# Shaping a minibinder for 5'-methylthioadenosine/S-adenosylhomocysteine nucleosidase

Our target is 5'-methylthioadenosine/S-adenosylhomocysteine nucleosidase from Pseudomonadota.

Target sequence: MSYRLSHVADKSVLFVMAASPEYGPHLQARIAPLMTGIGPVEAAIAVTAVLAGLDAADHLPDLVVSLGSAGSRTLEQTGVYQAISVSYRDMDASAFGFEKGCTPLLDLPAEVALPLRIPDIAEARLSTGANVVSGEAYGLIDADMVEMETFAVLRACQRFGVPLVSLRGISDGKEDVNHVDDWTEYLHVIDEKLADAVDRLCRAIEDGVIAL

Starting binder: MEGFSRETQIPMFQERLKNLQDKIQIIERKLARRRRRSRAVERVRRELAEARRKYAEALAAFEEFLA

Computed backbone of the complex, before any changes:
């Protein structure tokens, strides 16, 4: 697995992205992320394996950052948002009396707060699941934006005691997603805006606004 | 866990307690790695206190169940 930790002041940062179309020239100029593949299973496997290896070498990063696209009916297309919380919409053991979104017997709420804040980046609630959300399916979503990796990345980070930030650019959602071209149409704009968000994150760490 | 037999509920309580204990150990390791950065250290200390409180509540609930 190819990646390079970023060093910001005296802190190390692991950037994580799902798919190469999301990783354009502006991000390439700034970071060398771990590419996980699409979906919560691939993300959980890749991030856990890397963090386990880094932990064994006593080189755990001070922060993990999940970057990519997201869908939304309500947020501005191409806008970049930091997640203030993430939920896992695929977890549903309610037939057995467990709350939807809660992994049984794991003392973790359905909606998990992500407490770090980057100044001047808009905030949104995030829902992770293993599906592309389109059309009327948005009516079932209790969050502002949807994507397929962040909750899995969070769980991996939690197993190693590493904090997480998730930054997502809105690629689709106001119109139905029927083809891969609908997803990729705005990725070049999102790449530039995510790169700006990375710059803002780095300044926040340097200035001590984000304490790691 | 209501709705499950007593035989099934015992290992369910035990698994929940193990998960909370694992969480406490992870946070304790995180705190031990921290240097003198008061805001970050205070955040981790609050996380630890909350995890310990949840463990104590889960243990008390299990002890009541066993009685």
């Amino acid at each position: 697995m190819s990646y390079r930790l970023s060093h910001v002041a005296d802190k190390s940062v692991l950037f994580v992205m799902a798919a190469s179309p999301e990783y354009g020239p502006h991000l390439q100029a700034r970071i060398a992320p771990l590419m996980t593949g699409i979906g919560p299973v691939e993300a959980a496997i890749a991030v856990t394996a890397v963090l386990a290896g880094l932990d064994a070498a006593d080189h755990l990063p001070d922060l993990v950052v999940s970057l990519g696209s997201a869908g939304s009916r309500t947020l501005e297309q191409t806008g970049v948002y930091q997640a203030i919380s993430v939920s896992y919409r695929d977890m549903d053991a309610s037939a057995f009396g467990f709350e939807k979104g809660c992994t049984p017997l794991l003392d973790l709420p359905a909606e998990v707060a992500l407490p770090l804040r980057i100044p001047d980046i808009a905030e949104a609630r995030l829902s992770t699941g293993a599906n592309v959300v389109s059309g009327e399916a948005y009516g079932l979503i209790d969050a502002d934006m949807v994507e397929m990796e962040t909750f899995a990345v969070l769980r991996a980070c939690q197993r190693f005691g590493v904090p997480l930030v998730s930054l997502r650019g809105i690629s689709d959602g106001k119109e139905d997603v029927n083809h891969v071209d609908d997803w990729t149409e705005y990725l070049h704009v999102i790449d530039e805006k995510l790169a700006d968000a990375v710059d803002r994150l780095c300044r926040a760490i340097e200035d001590g606004v984000i304490a790691l | 866990m209501e709705g499950f037999s007593r035989e099934t509920q015992i290992p369910m309580f035990q698994e929940r307690l193990k998960n909370l204990q694992d969480k406490i150990q992870i946070i304790e390791r995180k705190l031990a790695r921290r240097r003198r950065r008061s805001r970050a250290v205070e955040r981790v200390r609050r996380e630890l206190a909350e995890a310990r409180r949840k463990y104590a509540e889960a243990l008390a609930a299990f002890e009541e169940f066993l009685a």

Every structure and every effect on binding here is a computed prediction, presumably a reasonable guess, but not a measurement.

## The binder's two helices

We begin with R16E, in the binder's first helix. Predicted binding is reduced. The mutation reverses a charge, but neither version can be placed reliably on the target, so we have no contacts to explain the loss. We keep the starting design.

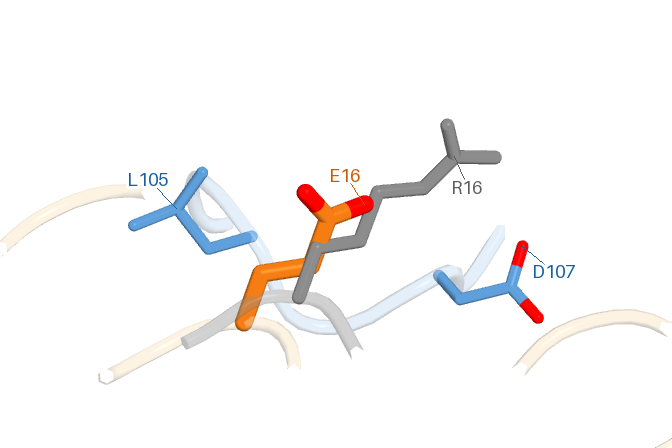
R16E near target L105 and D107, with the old side chain gray, the new one orange and target residues blue. Throughout, dashed lines are the polar contacts of just the one model drawn; the text counts only contacts that most of the models share.

Step 2 makes the same exchange in the second helix, R45E, and it is expected to help. The binder now has a credible position on the target, although E45 makes no lasting contact there. The benefit may be indirect, perhaps easing repulsion in this arginine-rich stretch of the binder. This becomes our working design.

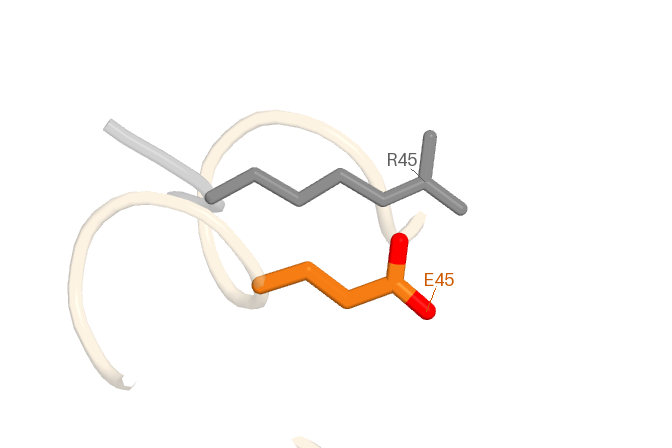
R45E, with no target residue close enough to be drawn.

## The target's acidic loops and L105

Step 3 combines R34F, R37W and R43A, and predicted binding is greatly reduced. Binder R37 had salt bridges to target D58 and D62 and a hydrogen bond to the D58 backbone. R34 bonded to the backbone of target L212, while R43 only brushed target A211. The variant has no reliable placement. Losing positive charge beside acidic loops is a plausible cause, though we cannot separate the mutations.

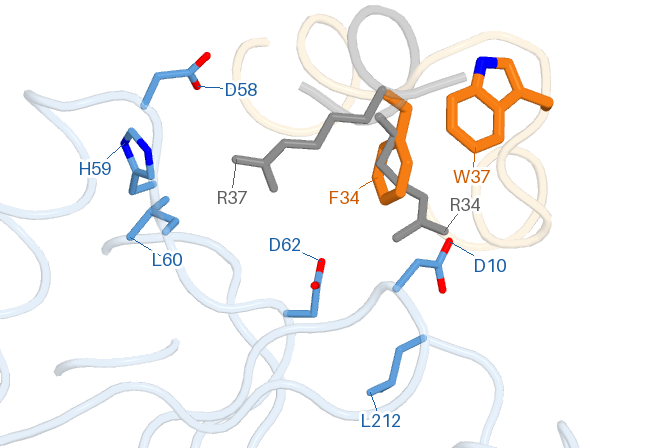
R37W and R34F overlaid on the earlier pose, near target D58, D62 and L212.

Next come E15W, K30L and R36K, which together are expected to hurt badly. In the working design, E15 rests against target L105, K30 against target G161, and R36 pairs with target D58. Lysine keeps that last positive charge, yet the new complex is too uncertain to tell us what fails.

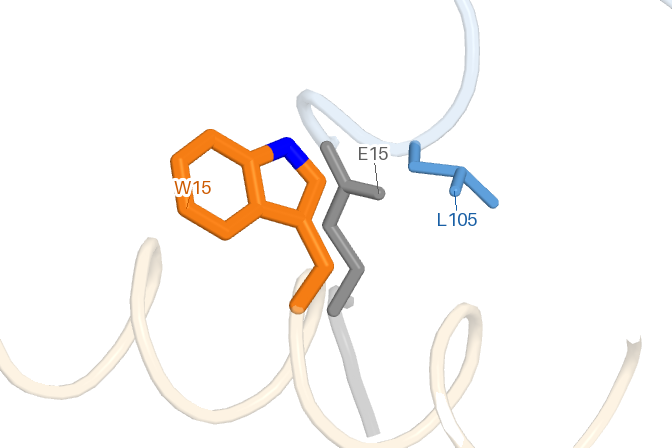
E15W beside target L105.

Step 5 puts R39Y in the loop between the binder's helices, and predicted binding improves. The arginine had a salt bridge to target D62 and a hydrogen bond to the backbone of target D10, but it also pressed against the target's positive K11. Tyrosine lies against K11 and D62 and hydrogen-bonds to D62, presumably keeping the fit without the repulsion. Binder R33 and R37 also gain hydrogen bonds to the target backbone, at G161 and L60 respectively. We carry Y39 forward.

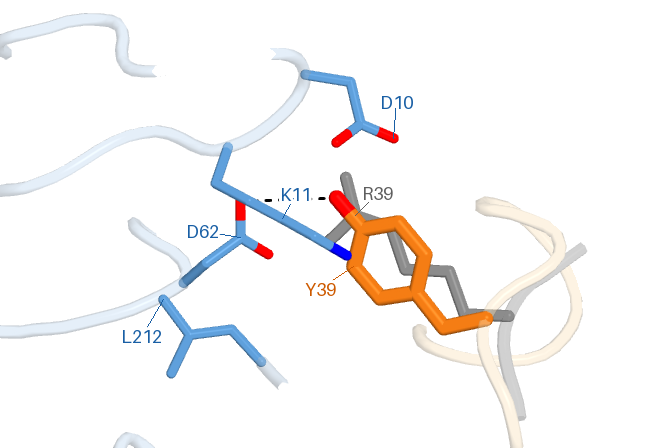
R39Y among target D10, K11, D62 and L212.

With R16M, R34H and Y39R in step 6, predicted binding is sharply reduced. Binder R16 only grazed target L105 and D107, and R34 grazed target L212, so Y39 had the most visible contacts to lose. Without a dependable new structure, however, we cannot assign the blame.

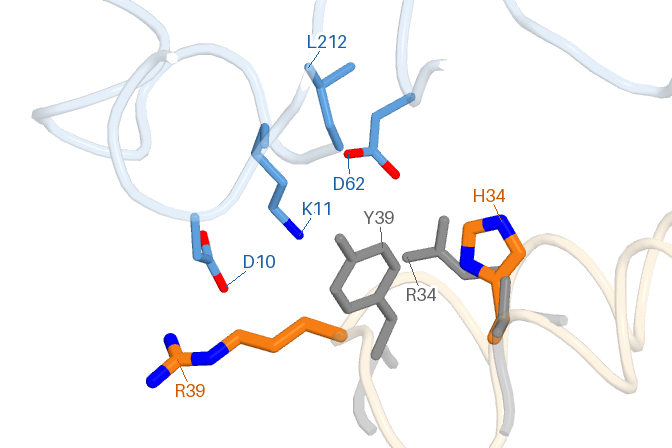
Y39R and R34H overlaid on the earlier pose, near target K11, D62 and L212.

Step 7 is R34E alone. It is expected to hurt a great deal, and the binder's position becomes uncertain. The arginine's faint contact with target L212 hardly explains that. Its positive charge may matter at longer range, since this end of the helix faces acidic target residues.

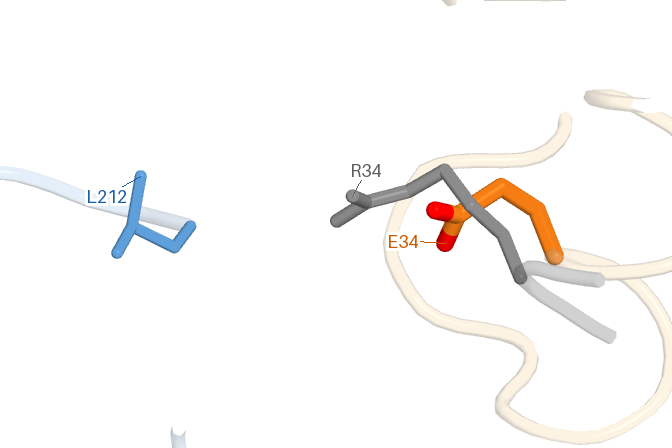
R34E beside target L212.

In step 8 we have F4L, R33M and Y39I, and predicted binding is much reduced, with no trustworthy placement. Binder F4 only skimmed target F96. R33 lay against target L60 and hydrogen-bonded to the target backbone at F160 and G161. Methionine cannot make those side-chain bonds, and isoleucine lacks the hydroxyl that tyrosine offered target D62. Either loss could contribute.

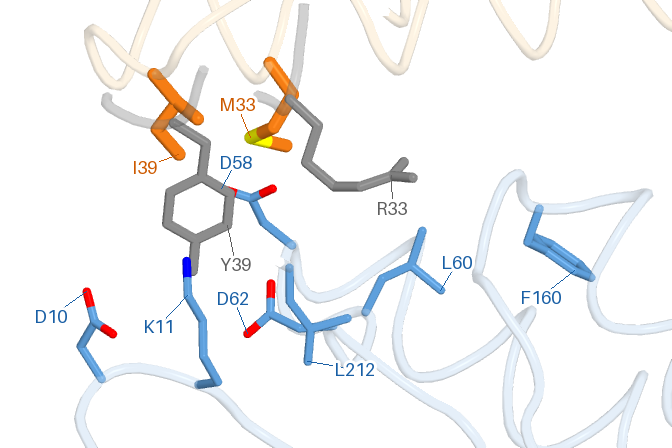
R33M and Y39I near target K11, L60, D62 and F160.

Step 9 brings R34V, R36H and R37N, a set expected to hurt severely. The binder shifts. V34 and H36 find no steady partners, and the salt bridges to target D58 and D62 disappear, as does the hydrogen bond from binder Y39. Instead, N37 bonds to the backbone of target L212, and binder R43 to that of target A211, apparently a poor exchange.

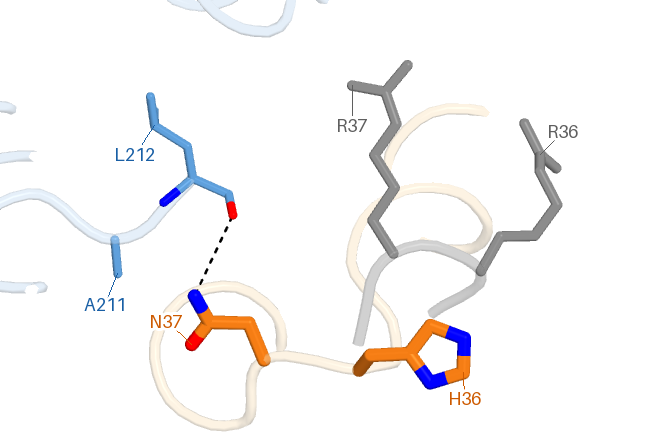
R37N and R36H near target A211 and L212, with the old binder overlaid on the new pose.

What about R37H by itself? Predicted binding is greatly reduced, and no clear arrangement emerges. Arginine reached both the backbone of target L60 and the carboxylate of target D62. Histidine, shorter and mostly neutral, probably cannot do both jobs.

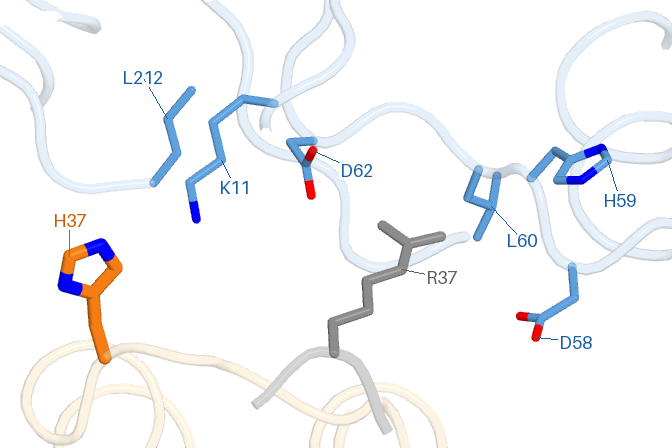
R37H overlaid on the earlier pose, near target D58, L60 and D62.

Step 11, R37I, is also expected to hurt badly, again leaving the placement unresolved. Isoleucine's side chain offers neither a charge for target D62 nor a hydrogen bond for target L60. Both single mutations suggest that this position needs a long, positive hydrogen-bond donor.

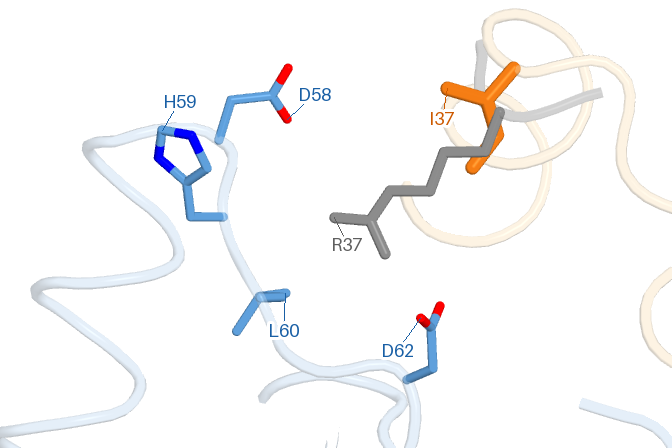
R37I beside target D58, H59, L60 and D62.

## Along the target's L105 to D107 loop

Step 12 introduces M12S, N19W and K54L. Predicted binding is strongly reduced. Binder M12 sat against target L105, N19 bonded to that residue's backbone while touching target L106, and K54 paired with target D107. Serine offers less nonpolar surface, tryptophan adds bulk, and leucine removes a charge. Any of these might explain why the variant has no convincing fit.

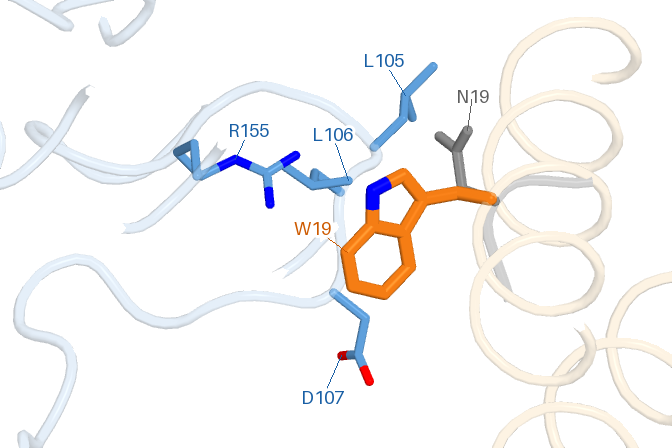
N19W overlaid on the earlier pose, near target L105, L106, D107 and R155.

Step 13 introduces E15Q, R16Q and K30T, and predicted binding is improved. Q15 still rests on target L105, Q16 brushes it, and T30 touches target G161 more lightly than lysine did. Elsewhere, binder F4 gains contact with target F98, while binder R33 loses its bond to target G161. Neutral side chains may suit these largely nonpolar spots, but no single mutation earns the credit. All three join the working design.

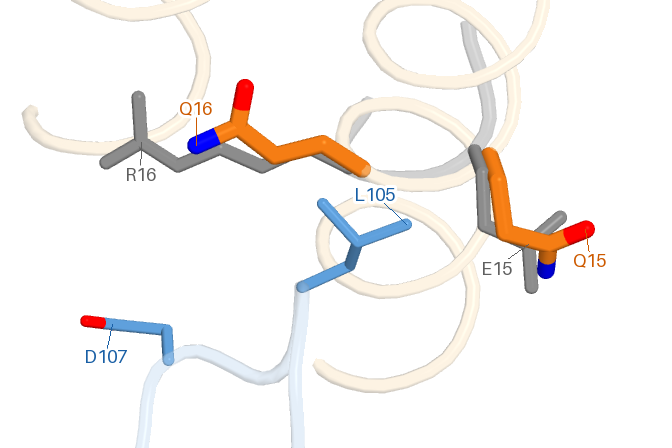
E15Q and R16Q near target L105 and D107.

## The binder's connecting loop

Step 14 tries Y39R alone, which is expected to hurt. Arginine makes salt bridges to target D10 and D62, plus a hydrogen bond to the D10 backbone. That sounds attractive, but it again sits close to target K11. The like charges, or the loss of tyrosine's packing, seem to outweigh those bonds.

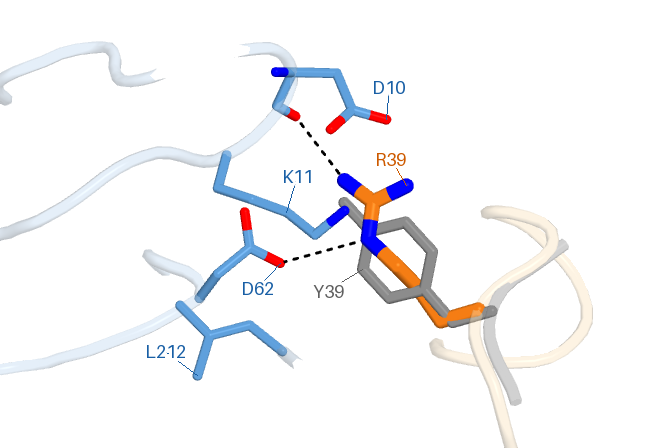
Y39R among target D10, K11, D62 and L212.

Restoring three arginines, through Q16R, Y39R and E45R, reduces predicted binding greatly. R16 gains a salt bridge to target D107, but binder K23 loses its own. R39 moves to target A211, and position 45 still has no steady partner. Binder R33 and R36 also lose their bonds to target F160 and D58. Notice how a local gain can come with losses across the interface.

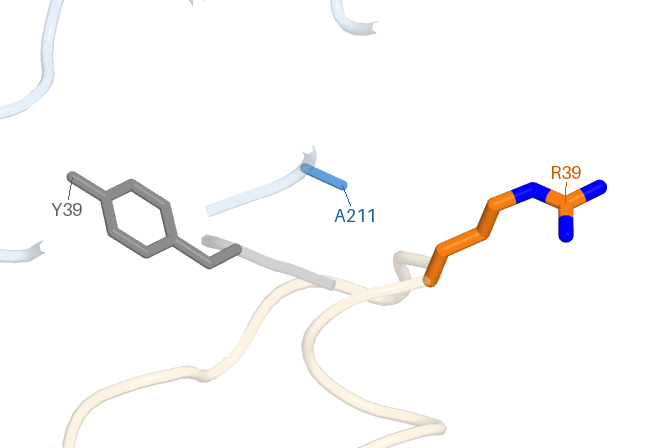
Y39R near target A211, with the old binder overlaid on the new pose.

## Around the target's R159 and L60

Step 16 combines I26V, R33M and R36V and is expected to hurt considerably. V26 keeps isoleucine's contact with target R159 and adds target F160, but M33 and V36 no longer engage the target. The binder shifts, and its unchanged R37 and Y39 lose their bonds to target D62. These neighboring contacts appear to depend on one another.

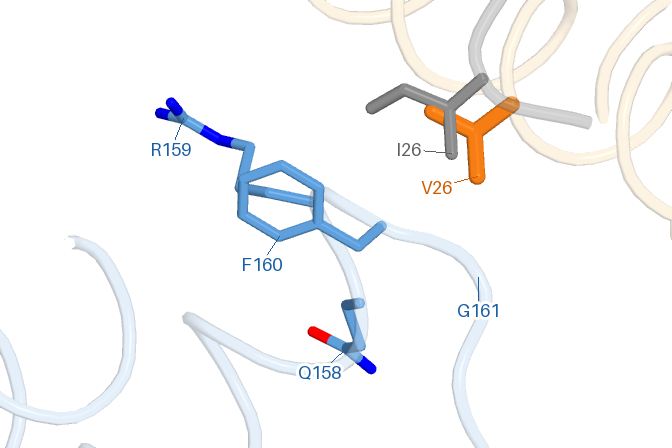
I26V beside target Q158, R159, F160 and G161.

For R33K, Y39Q and K54G in step 17, predicted binding is heavily reduced. K33 leaves target L60 and F160 for salt bridges with target D55 and D58. Q39 has no stable contact, and G54 cannot keep the salt bridge to target D107. Binder K23 and R36 lose salt bridges too. Keeping the charge at position 33 does not preserve its contacts here, though the other mutations may share responsibility.

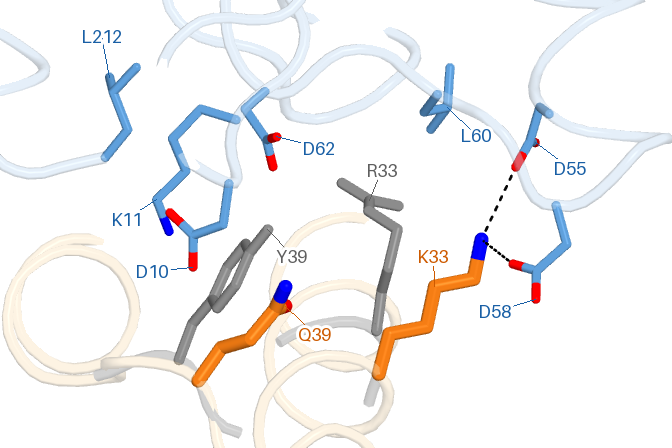
R33K and Y39Q near target K11, D55, D58, L60 and D62.

Step 18 brings K18Y, R43A and A67Q, which are expected to help. None of these positions, in the first helix, second helix and tail respectively, touches the target steadily before or after. Elsewhere, binder D22 gains a salt bridge to target R159, and binder R33 regains its bond to the backbone of target G161. The effect looks indirect, and we keep all three.

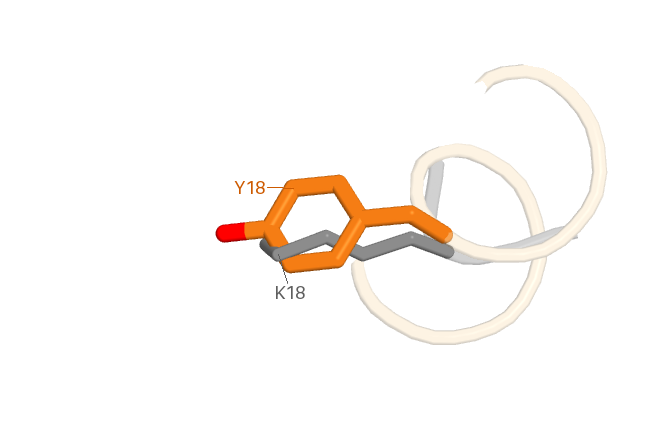
K18Y, with no target residue close enough to be drawn.

## The whole interface

The best design overall carries E15Q, R16Q, K18Y, K30T, R39Y, R43A, R45E and A67Q, and its predicted binding is greatly improved over the start.

Final binder: MEGFSRETQIPMFQQQLYNLQDKIQIIERTLARRRRRSYAVEAVERELAEARRKYAEALAAFEEFLQ

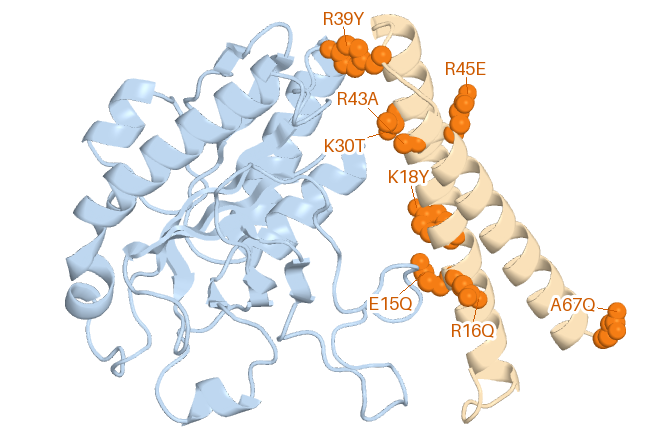
The final complex, with the target pale blue, the binder pale orange and side chains that differ from the start as orange spheres.

So what does this target want? The predictions favor arginines at binder positions 33, 36 and 37, reaching target D58 and D62 and the target backbone at L60, F160 and G161. Single mutations support R37 and also its neighbor R34, despite the latter's sparse contacts. At binder position 39, beside target K11 and D62, tyrosine is favored over arginine.

Further along, the support comes from grouped mutations and modelled contacts. Nonpolar binder F4 covers target F96 and F98, while uncharged M12 and Q15 meet target L105, and a small polar N19 bonds to its backbone. Binder lysines 23 and 54 pair with target D107, and binder D22 and I26 engage target R159 through charge and packing. Away from the interface, glutamate is favored over arginine at binder position 45.

Above all, the predictions argue against stripping the arginine cluster at the end of the first helix, or placing a positive charge against the target's K11.